User: How does this nanobody sit on its target, an orphan protein from Gammaproteobacteria?

Target: MIHISQVAPLIDRQFKQLLPKEAVQFKTYKKDRGFLIYCIDPSRFEIVETGFSNTSSVGDMASIKKQAHKALKREFPRSNMVWVTYYKNVDSPSHIDDSNSHQGSLF

Starting nanobody: EVQLVESGGGVVQPGGSLRLSCAASGFTISNYWMYWYRQAAGIERELIARIEDDGSTRYVDSVKGRFTISRDNSENTMYLQMNSLRAEDTGLYYCAKEEEDKTWPGQPMIWGQGTLVTVSS

Backbone model:
């Protein structure tokens, strides 16, 4: 769990550190809203949004990064601690296997 | 005090092989995720391979089957064995360490200086 102020820099860095079939998910403290970024390959990512927006989009790094920052602003409207969960070996963003998860912790 | 020193770069013909080394000091490499990146002229560094603290390895598709990341914990050294080299593999190769011992993507990185690999006929 990390402070909301750290999420935007983390979003920017992860596009350079994700490998194919990896995902990182960001959730509110209550875990009812958030978004997930999934790497298809180094040039293609998917964002899955849950909350005020319930959508899925595929695009290049620049477009998905922009959508992720918009999702952060929309789904996390107050200053919060944020759950960050890493998933590997993901065949589809809708098939998350918690046995492969590695949760980020507060700095 | 933390240092990463890459070596083993050079000039090689297409189809050739090179082995890069990343000598680490000031920390124990098996406690961290360790990475290889490369940078071709005029583009940003790209991730090519990772070795995790448990020894698991992962690669981008463009190098999978040709490159092998490994480590020797007794020498505190990571390696990149590069086979079937192509012109597009030309670039500056960096090893990197996650700054914290937390194992998830998006952490700040500590970088080596890089070693140059040139694949030309």
């Amino acid at each position: 769990m990390i402070h909301i102020s750290q999420v935007a820099p983390l979003i920017d860095r992860q596009f350079k550190q994700l490998l194919p079939k990896e995902a990182v998910q960001f959730k509110t403290y209550k875990k009812d809203r958030g978004f997930l970024i999934y790497c298809i390959d180094p040039s293609r990512f998917e964002i899955v949004e849950t909350g005020f927006s319930n959508t899925s989009s595929v695009g290049d790094m620049a477009s998905i990064k922009k959508q992720a920052h918009k999702a952060l602003k929309r789904e996390f409207p107050r200053s919060n601690m944020v759950w960050v969960t890493y998933y590997k070996n993901v065949d589809s963003p809708s098939h998350i296997d918690d046995s492969n998860s590695h949760q980020g912790s507060l700095f | 005090e933390v240092q990463l020193v890459e070596s083993g770069g050079g000039v090689v013909q297409p189809g050739g092989s090179l082995r890069l080394s990343c000598a680490a000091s000031g920390f124990t490499i098996s406690n961290y995720w360790m990475y290889w990146y490369r940078q071709a002229a005029g583009i940003e560094r790209e991730l090519i391979a990772r070795i995790e603290d448990d020894g698991s390895t992962r690669y981008v598709d463009s190098v999978k089957g040709r490159f092998t990341i490994s480590r020797d914990n007794s020498e505190n050294t990571m390696y990149l064995q590069m086979n079937s080299l192509r012109a597009e593999d030309t670039g500056l190769y960096y090893c990197a360490k996650e700054e914290e011992d937390k194992t998830w993507p998006g952490q700040p990185m500590i970088w080596g200086q890089g070693t140059l690999v040139t694949v030309s006929s």

Expert: Its CDR3 loop lies against the target's helix around Arg13 and Gln17. CDR2 meets target Leu19, Glu22 and Lys88, CDR1 touches Tyr86, and framework residues reach Lys16 and Pro42. Numbering is sequential along each chain, with no antibody scheme. All structures and binding outcomes here are computed predictions, not measurements.

User: Do the binder substitutions Pro105→Ser and Gln107→Val weaken binding?

Expert: Yes, they are predicted to. Pro105 nestles against target Gln17, Leu18, Val24 and Tyr86, while Gln107 makes a backbone hydrogen bond to Gln17. The variant has no reliable pose, and either substitution could be responsible.

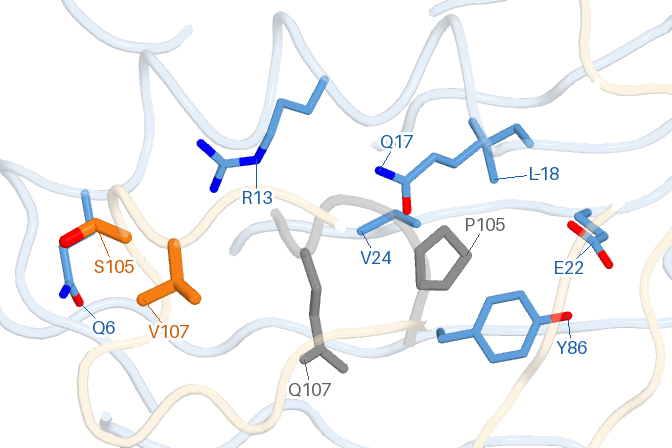
Pro105→Ser and Gln107→Val overlaid on the earlier pose, with old side chains gray, new ones orange, and target residues including Gln17 and Tyr86 blue. In every panel, a dashed line is a polar contact in that particular model; the text follows the consensus of the predictions, so the two can differ.

User: Is Pro105→Ile alone an improvement or a regression?

Expert: A predicted regression, with no clear placement. Isoleucine is also nonpolar, so the patch around target Leu18 and Val24 may need proline's compact shape or backbone restraint.

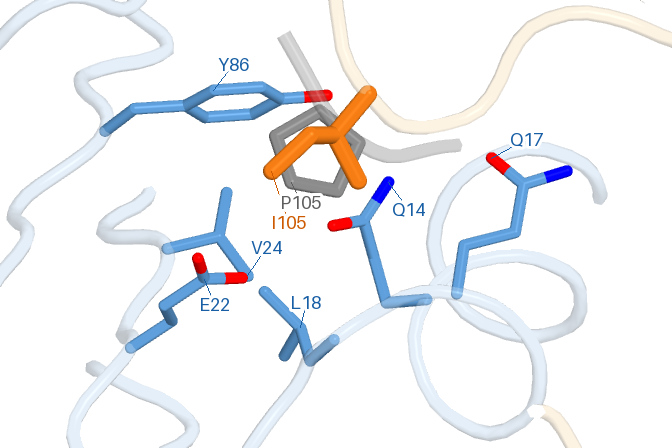
Pro105→Ile beside target Gln17, Leu18, Val24 and Tyr86.

User: Briefly: Tyr35→Ser and binding?

Expert: Impairs it, by prediction. Tyr35 in CDR1 only grazes target Gln17, so its contacts hardly explain why the variant's pose becomes uncertain.

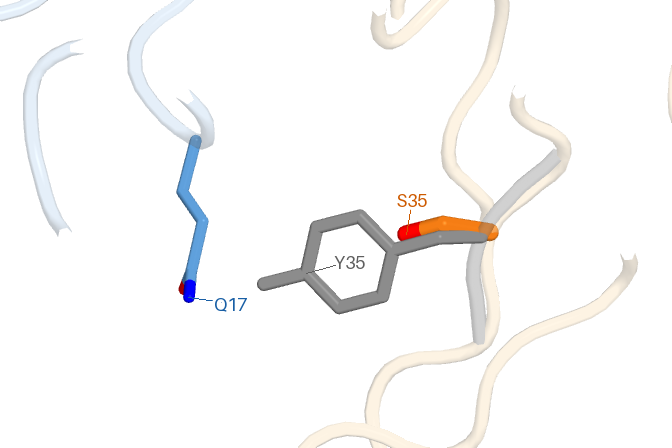
Tyr35→Ser overlaid on the earlier pose, near target Gln17.

User: Does the Met109→Leu variant hold on more tightly?

Expert: Seemingly yes, as modelled, and it becomes the incumbent, the design that further steps build on. Both CDR3 side chains rest against target Gln17. Leucine is less flexible and may make that contact at a lower cost.

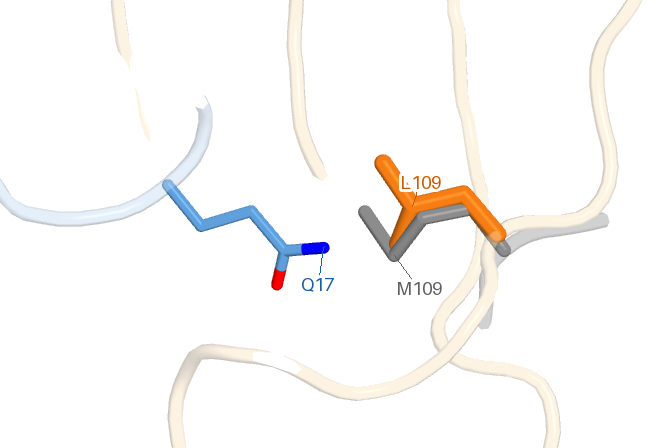
Met109→Leu beside target Gln17.

User: Do Glu52→Asn and Pro105→Ser weaken binding?

Expert: Yes, predicted binding falls sharply, without a dependable pose. Glu52 in CDR2 lies near the like-charged target Glu22 but forms a salt bridge with Lys88. Asparagine would remove both repulsion and bridge, while serine gives up proline's nonpolar ring. Their effects cannot be separated.

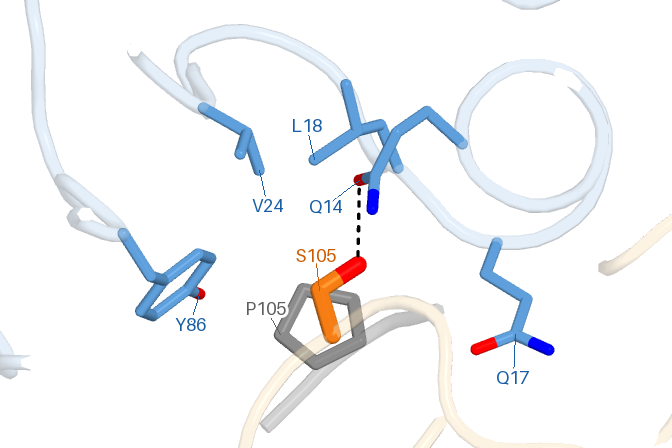
Pro105→Ser beside target Gln14, Gln17, Leu18 and Tyr86.

User: Is Leu109→Gln an improvement or a regression over the incumbent?

Expert: A large predicted regression, leaving the placement unresolved. Methionine and leucine both lie against target Gln17, suggesting that this spot prefers a nonpolar side chain even though its partner is polar.

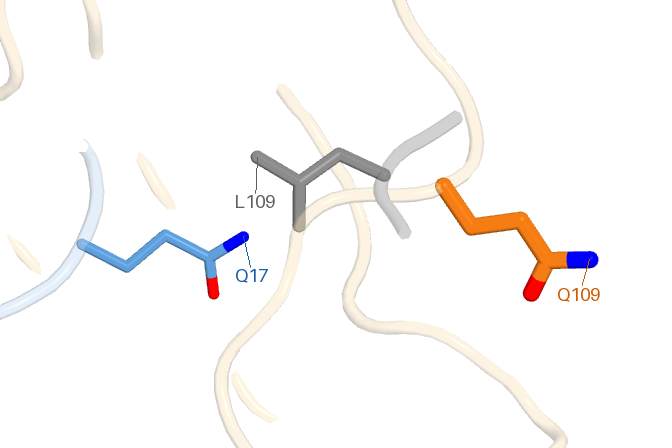
Leu109→Gln overlaid on the earlier pose, near target Gln17.

User: What do Thr103→Pro and Trp104→Val do to binding?

Expert: They improve it in the prediction, and both join the incumbent. Thr103 has no steady contact, whereas proline brushes target Phe107. Trp104 leans on target Leu10 and Phe107, while the smaller valine meets Tyr86. A stiffer, less bulky CDR3 may seat better, though neither substitution is tested alone.

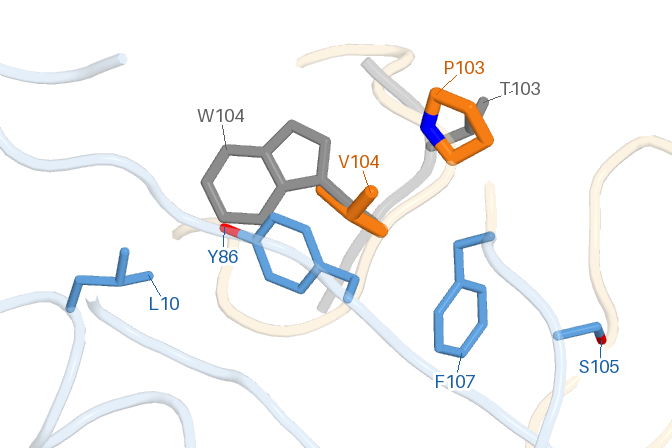
Thr103→Pro and Trp104→Val among target Leu10, Tyr86, Ser105 and Phe107.

User: Does a variant with Trp33→Gly and Arg50→His grip more tightly?

Expert: Seemingly not; its modelled grip loosens greatly, and no pose is convincing. In the incumbent, Trp33 touches target Phe107, and Arg50 lies against Leu19 while forming a salt bridge with Glu22. Glycine removes the aromatic surface, and histidine is shorter and mostly neutral, so both could hurt.

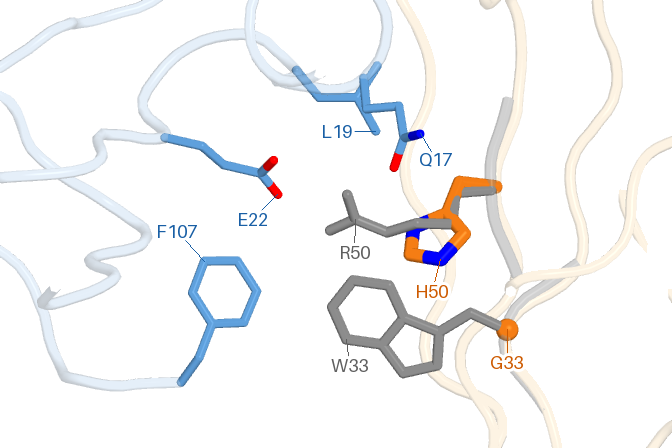
Trp33→Gly and Arg50→His overlaid on the earlier pose, near target Leu19, Glu22 and Phe107.

User: Do Val104→Pro and Gln107→Gly weaken binding?

Expert: Yes, severely, according to the prediction. Val104 contacts target Tyr86, and Gln107 has its backbone bond to Gln17. Proline restricts a backbone and glycine frees it, so the loop may change shape, but there is no trustworthy pose to check.

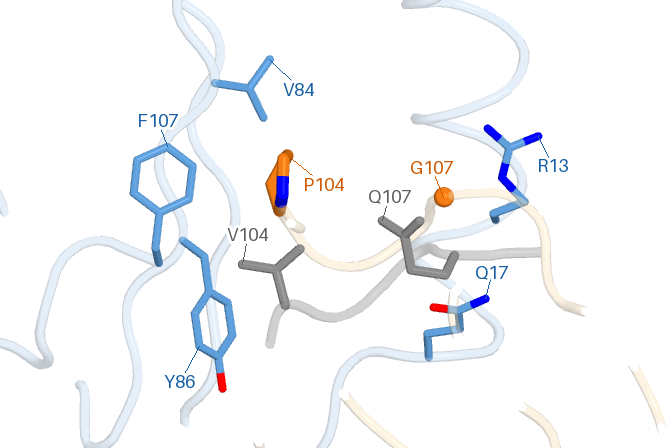
Val104→Pro and Gln107→Gly near target Arg13, Gln17 and Tyr86.

User: Is Glu52→Lys with Leu109→Asp an improvement or a regression?

Expert: A steep computed regression, with no settled pose. Lysine could ease repulsion from target Glu22 but might repel Lys88. Aspartate puts a charge where leucine meets target Gln17. That fits the nonpolar preference inferred at binder position 109, without isolating it.

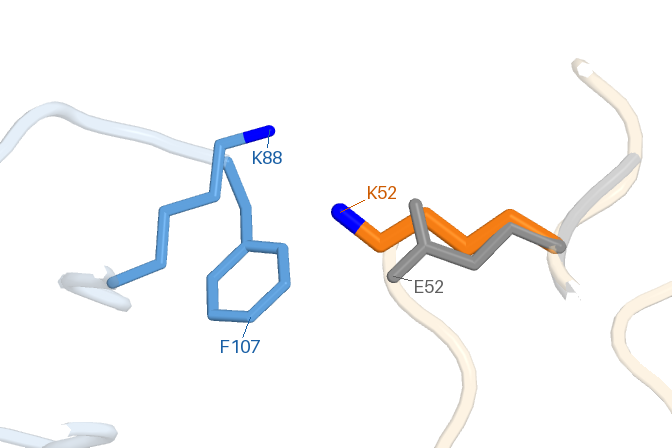
Glu52→Lys overlaid on the earlier pose, near target Lys88 and Phe107.

User: Briefly: Val104→Ile plus Gln107→Gly, and binding?

Expert: The pair is predicted to impair it. Isoleucine keeps valine's contact with target Tyr86 and adds the target's Leu10, Val24, Val84 and Gly104. Binder Gly107 retains the backbone bond to Gln17. These contacts don't explain the loss; crowding or a floppier loop might.

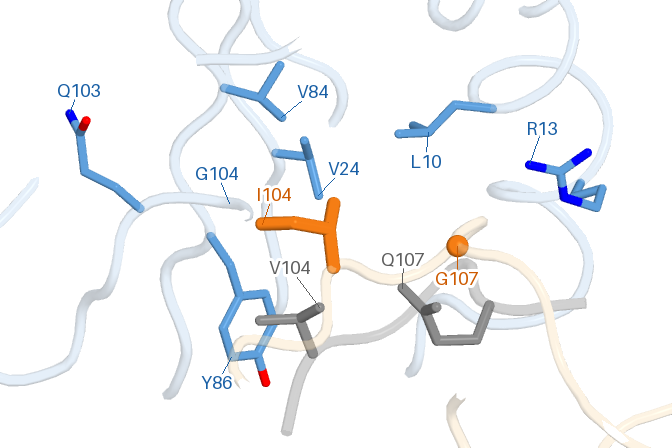
Val104→Ile and Gln107→Gly near target Leu10, Val24, Val84 and Tyr86.

User: Do Trp33→Arg and Arg58→Tyr give a tighter hold?

Expert: Apparently not; the predicted hold is far looser and the placement uncertain. Arg58 in CDR2 lies along target Leu19, hydrogen-bonds to Pro20's backbone and pairs with Glu22's charge. Tyrosine's ring may fit poorly there, or arginine may be a poor replacement for Trp33 against target Phe107.

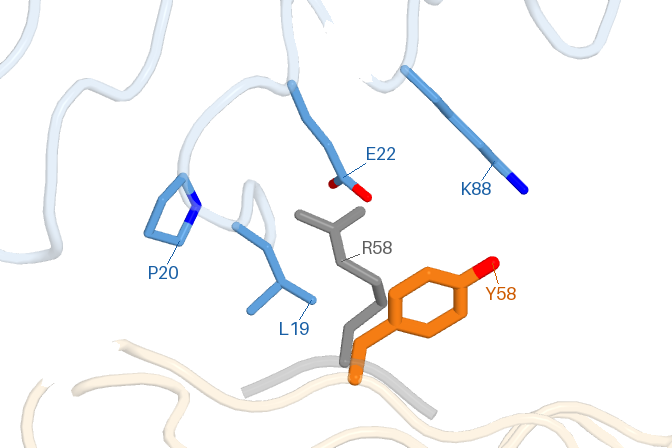
Arg58→Tyr beside target Leu19, Pro20, Glu22 and Lys88.

User: Do Arg58→Asn and Pro108→Leu weaken binding?

Expert: No, they strengthen predicted binding, and both enter the incumbent. Asn58 preserves the contacts with target Leu19 and Pro20, trading the Glu22 salt bridge for a hydrogen bond. Leu108 rests on target Arg13, as proline does, and binder Ser56 gains a hydrogen bond to Lys88. Position 58 apparently needs no positive charge, though the gain could come from either substitution.

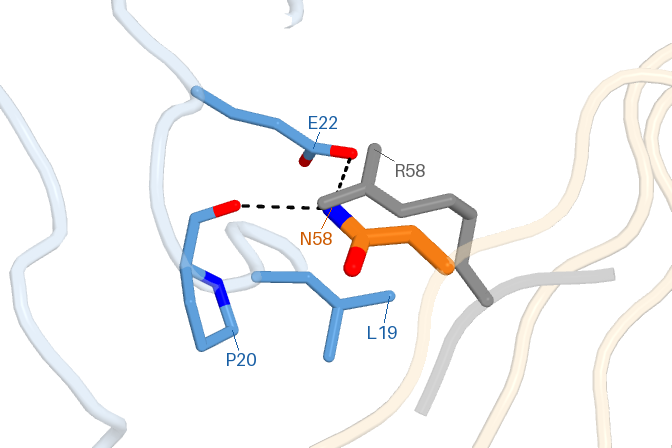
Arg58→Asn beside target Leu19, Pro20 and Glu22.

User: Is Gly106→Asn with Gln107→Ile an improvement or a regression?

Expert: A major predicted regression, lacking a credible pose. Gly106 makes backbone hydrogen bonds to target Arg13 and Gln17, and Gln107 also bonds to Gln17. Adding a side chain at 106 or branching at 107 may disturb this close approach to the helix.

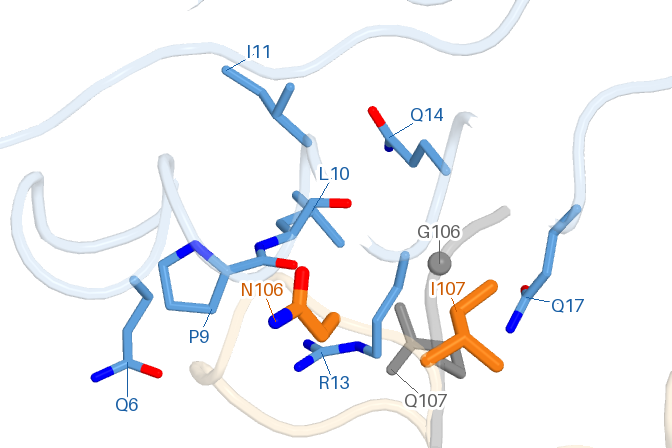
Gly106→Asn and Gln107→Ile overlaid on the earlier pose, near target Arg13, Gln14 and Gln17.

User: In short, what does Asn58→Asp do to binding?

Expert: It greatly impairs it in the model, which cannot place the variant confidently. Asn58 hydrogen-bonds to target Glu22 and Pro20's backbone. Aspartate is similar in size, but loses the amide donor and probably repels Glu22.

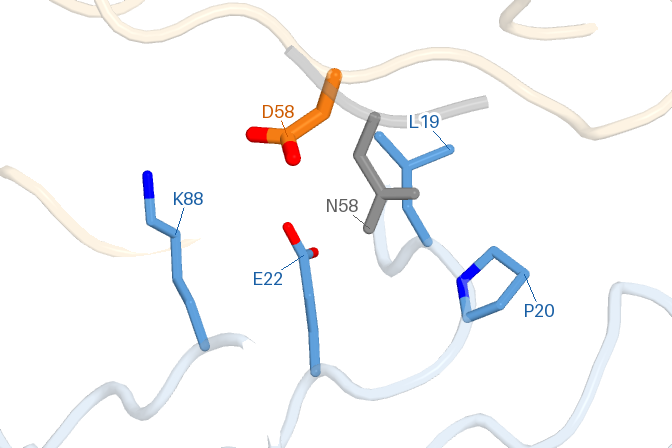
Asn58→Asp beside target Leu19, Pro20, Glu22 and Lys88.

User: Does the Pro105→Met variant hold on more tightly?

Expert: Seemingly not; its computed grip is much weaker. Methionine still touches target Gln17, Leu18, Val24 and Tyr86, but the backbone hydrogen bond that Pro105 makes to Gln14 disappears. As with isoleucine, this suggests that proline shapes the loop as well as filling space.

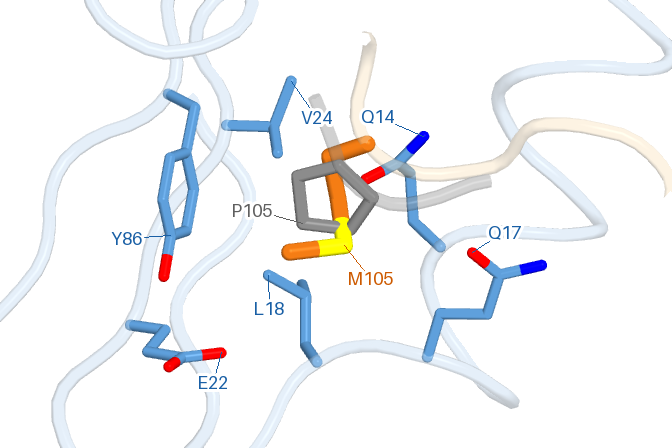
Pro105→Met beside target Gln14, Gln17, Leu18, Val24 and Tyr86.

User: Do Tyr59→Thr and Gly106→Ala weaken binding?

Expert: Yes, the expected loss is large, and no firm pose emerges. Tyr59 in CDR2 only skims target Leu19 and Pro20, while Gly106 bonds to Arg13 and Gln17. Even a methyl group might crowd that helix, though losing the tyrosine could also matter.

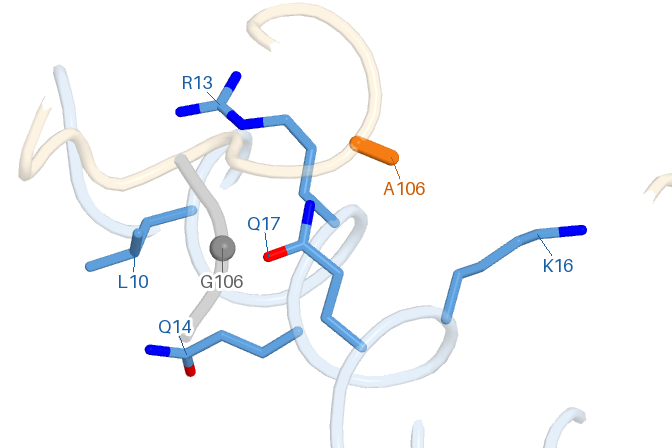
Gly106→Ala overlaid on the earlier pose, near target Arg13, Gln14 and Gln17.

User: Which design comes out best?

Expert: The incumbent carrying Arg58→Asn, Thr103→Pro, Trp104→Val, Pro108→Leu and Met109→Leu. It is predicted to bind far better than the start, with moderate confidence in its interface.

Its sequence: EVQLVESGGGVVQPGGSLRLSCAASGFTISNYWMYWYRQAAGIERELIARIEDDGSTNYVDSVKGRFTISRDNSENTMYLQMNSLRAEDTGLYYCAKEEEDKPVPGQLLIWGQGTLVTVSS

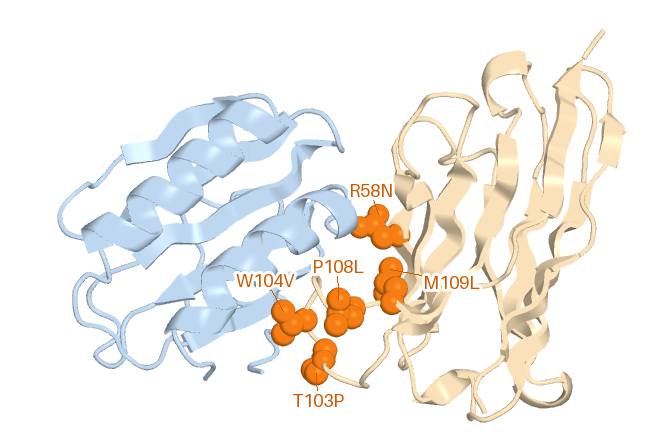
The whole final complex, with the target pale blue, the binder pale orange and side chains that differ from the start as orange spheres.

User: What does this target want from a binder?

Expert: The predictions favor a CDR3 whose backbone, at positions 105 to 107, hydrogen-bonds to target Arg13, Gln14 and Gln17. Single substitutions support proline at 105 and leucine at 109, although Leu109 shows no steady contact in the final model. Paired substitutions suggest keeping Gly106 and Gln107, with Pro103, a compact Val104 against target Tyr86, and Leu108 against Arg13.

In CDR2, they favor Arg50's positive charge and Asn58's neutral amide facing target Glu22, with Glu52, Asp54 and Ser56 around target Lys88. In CDR1, they favor keeping Tyr35 and, less certainly, Trp33.

They argue against an acid at binder position 58, a polar side chain at 109, replacing Pro105 and probably any side chain at 106. Extra contacts alone do not guarantee better predicted binding.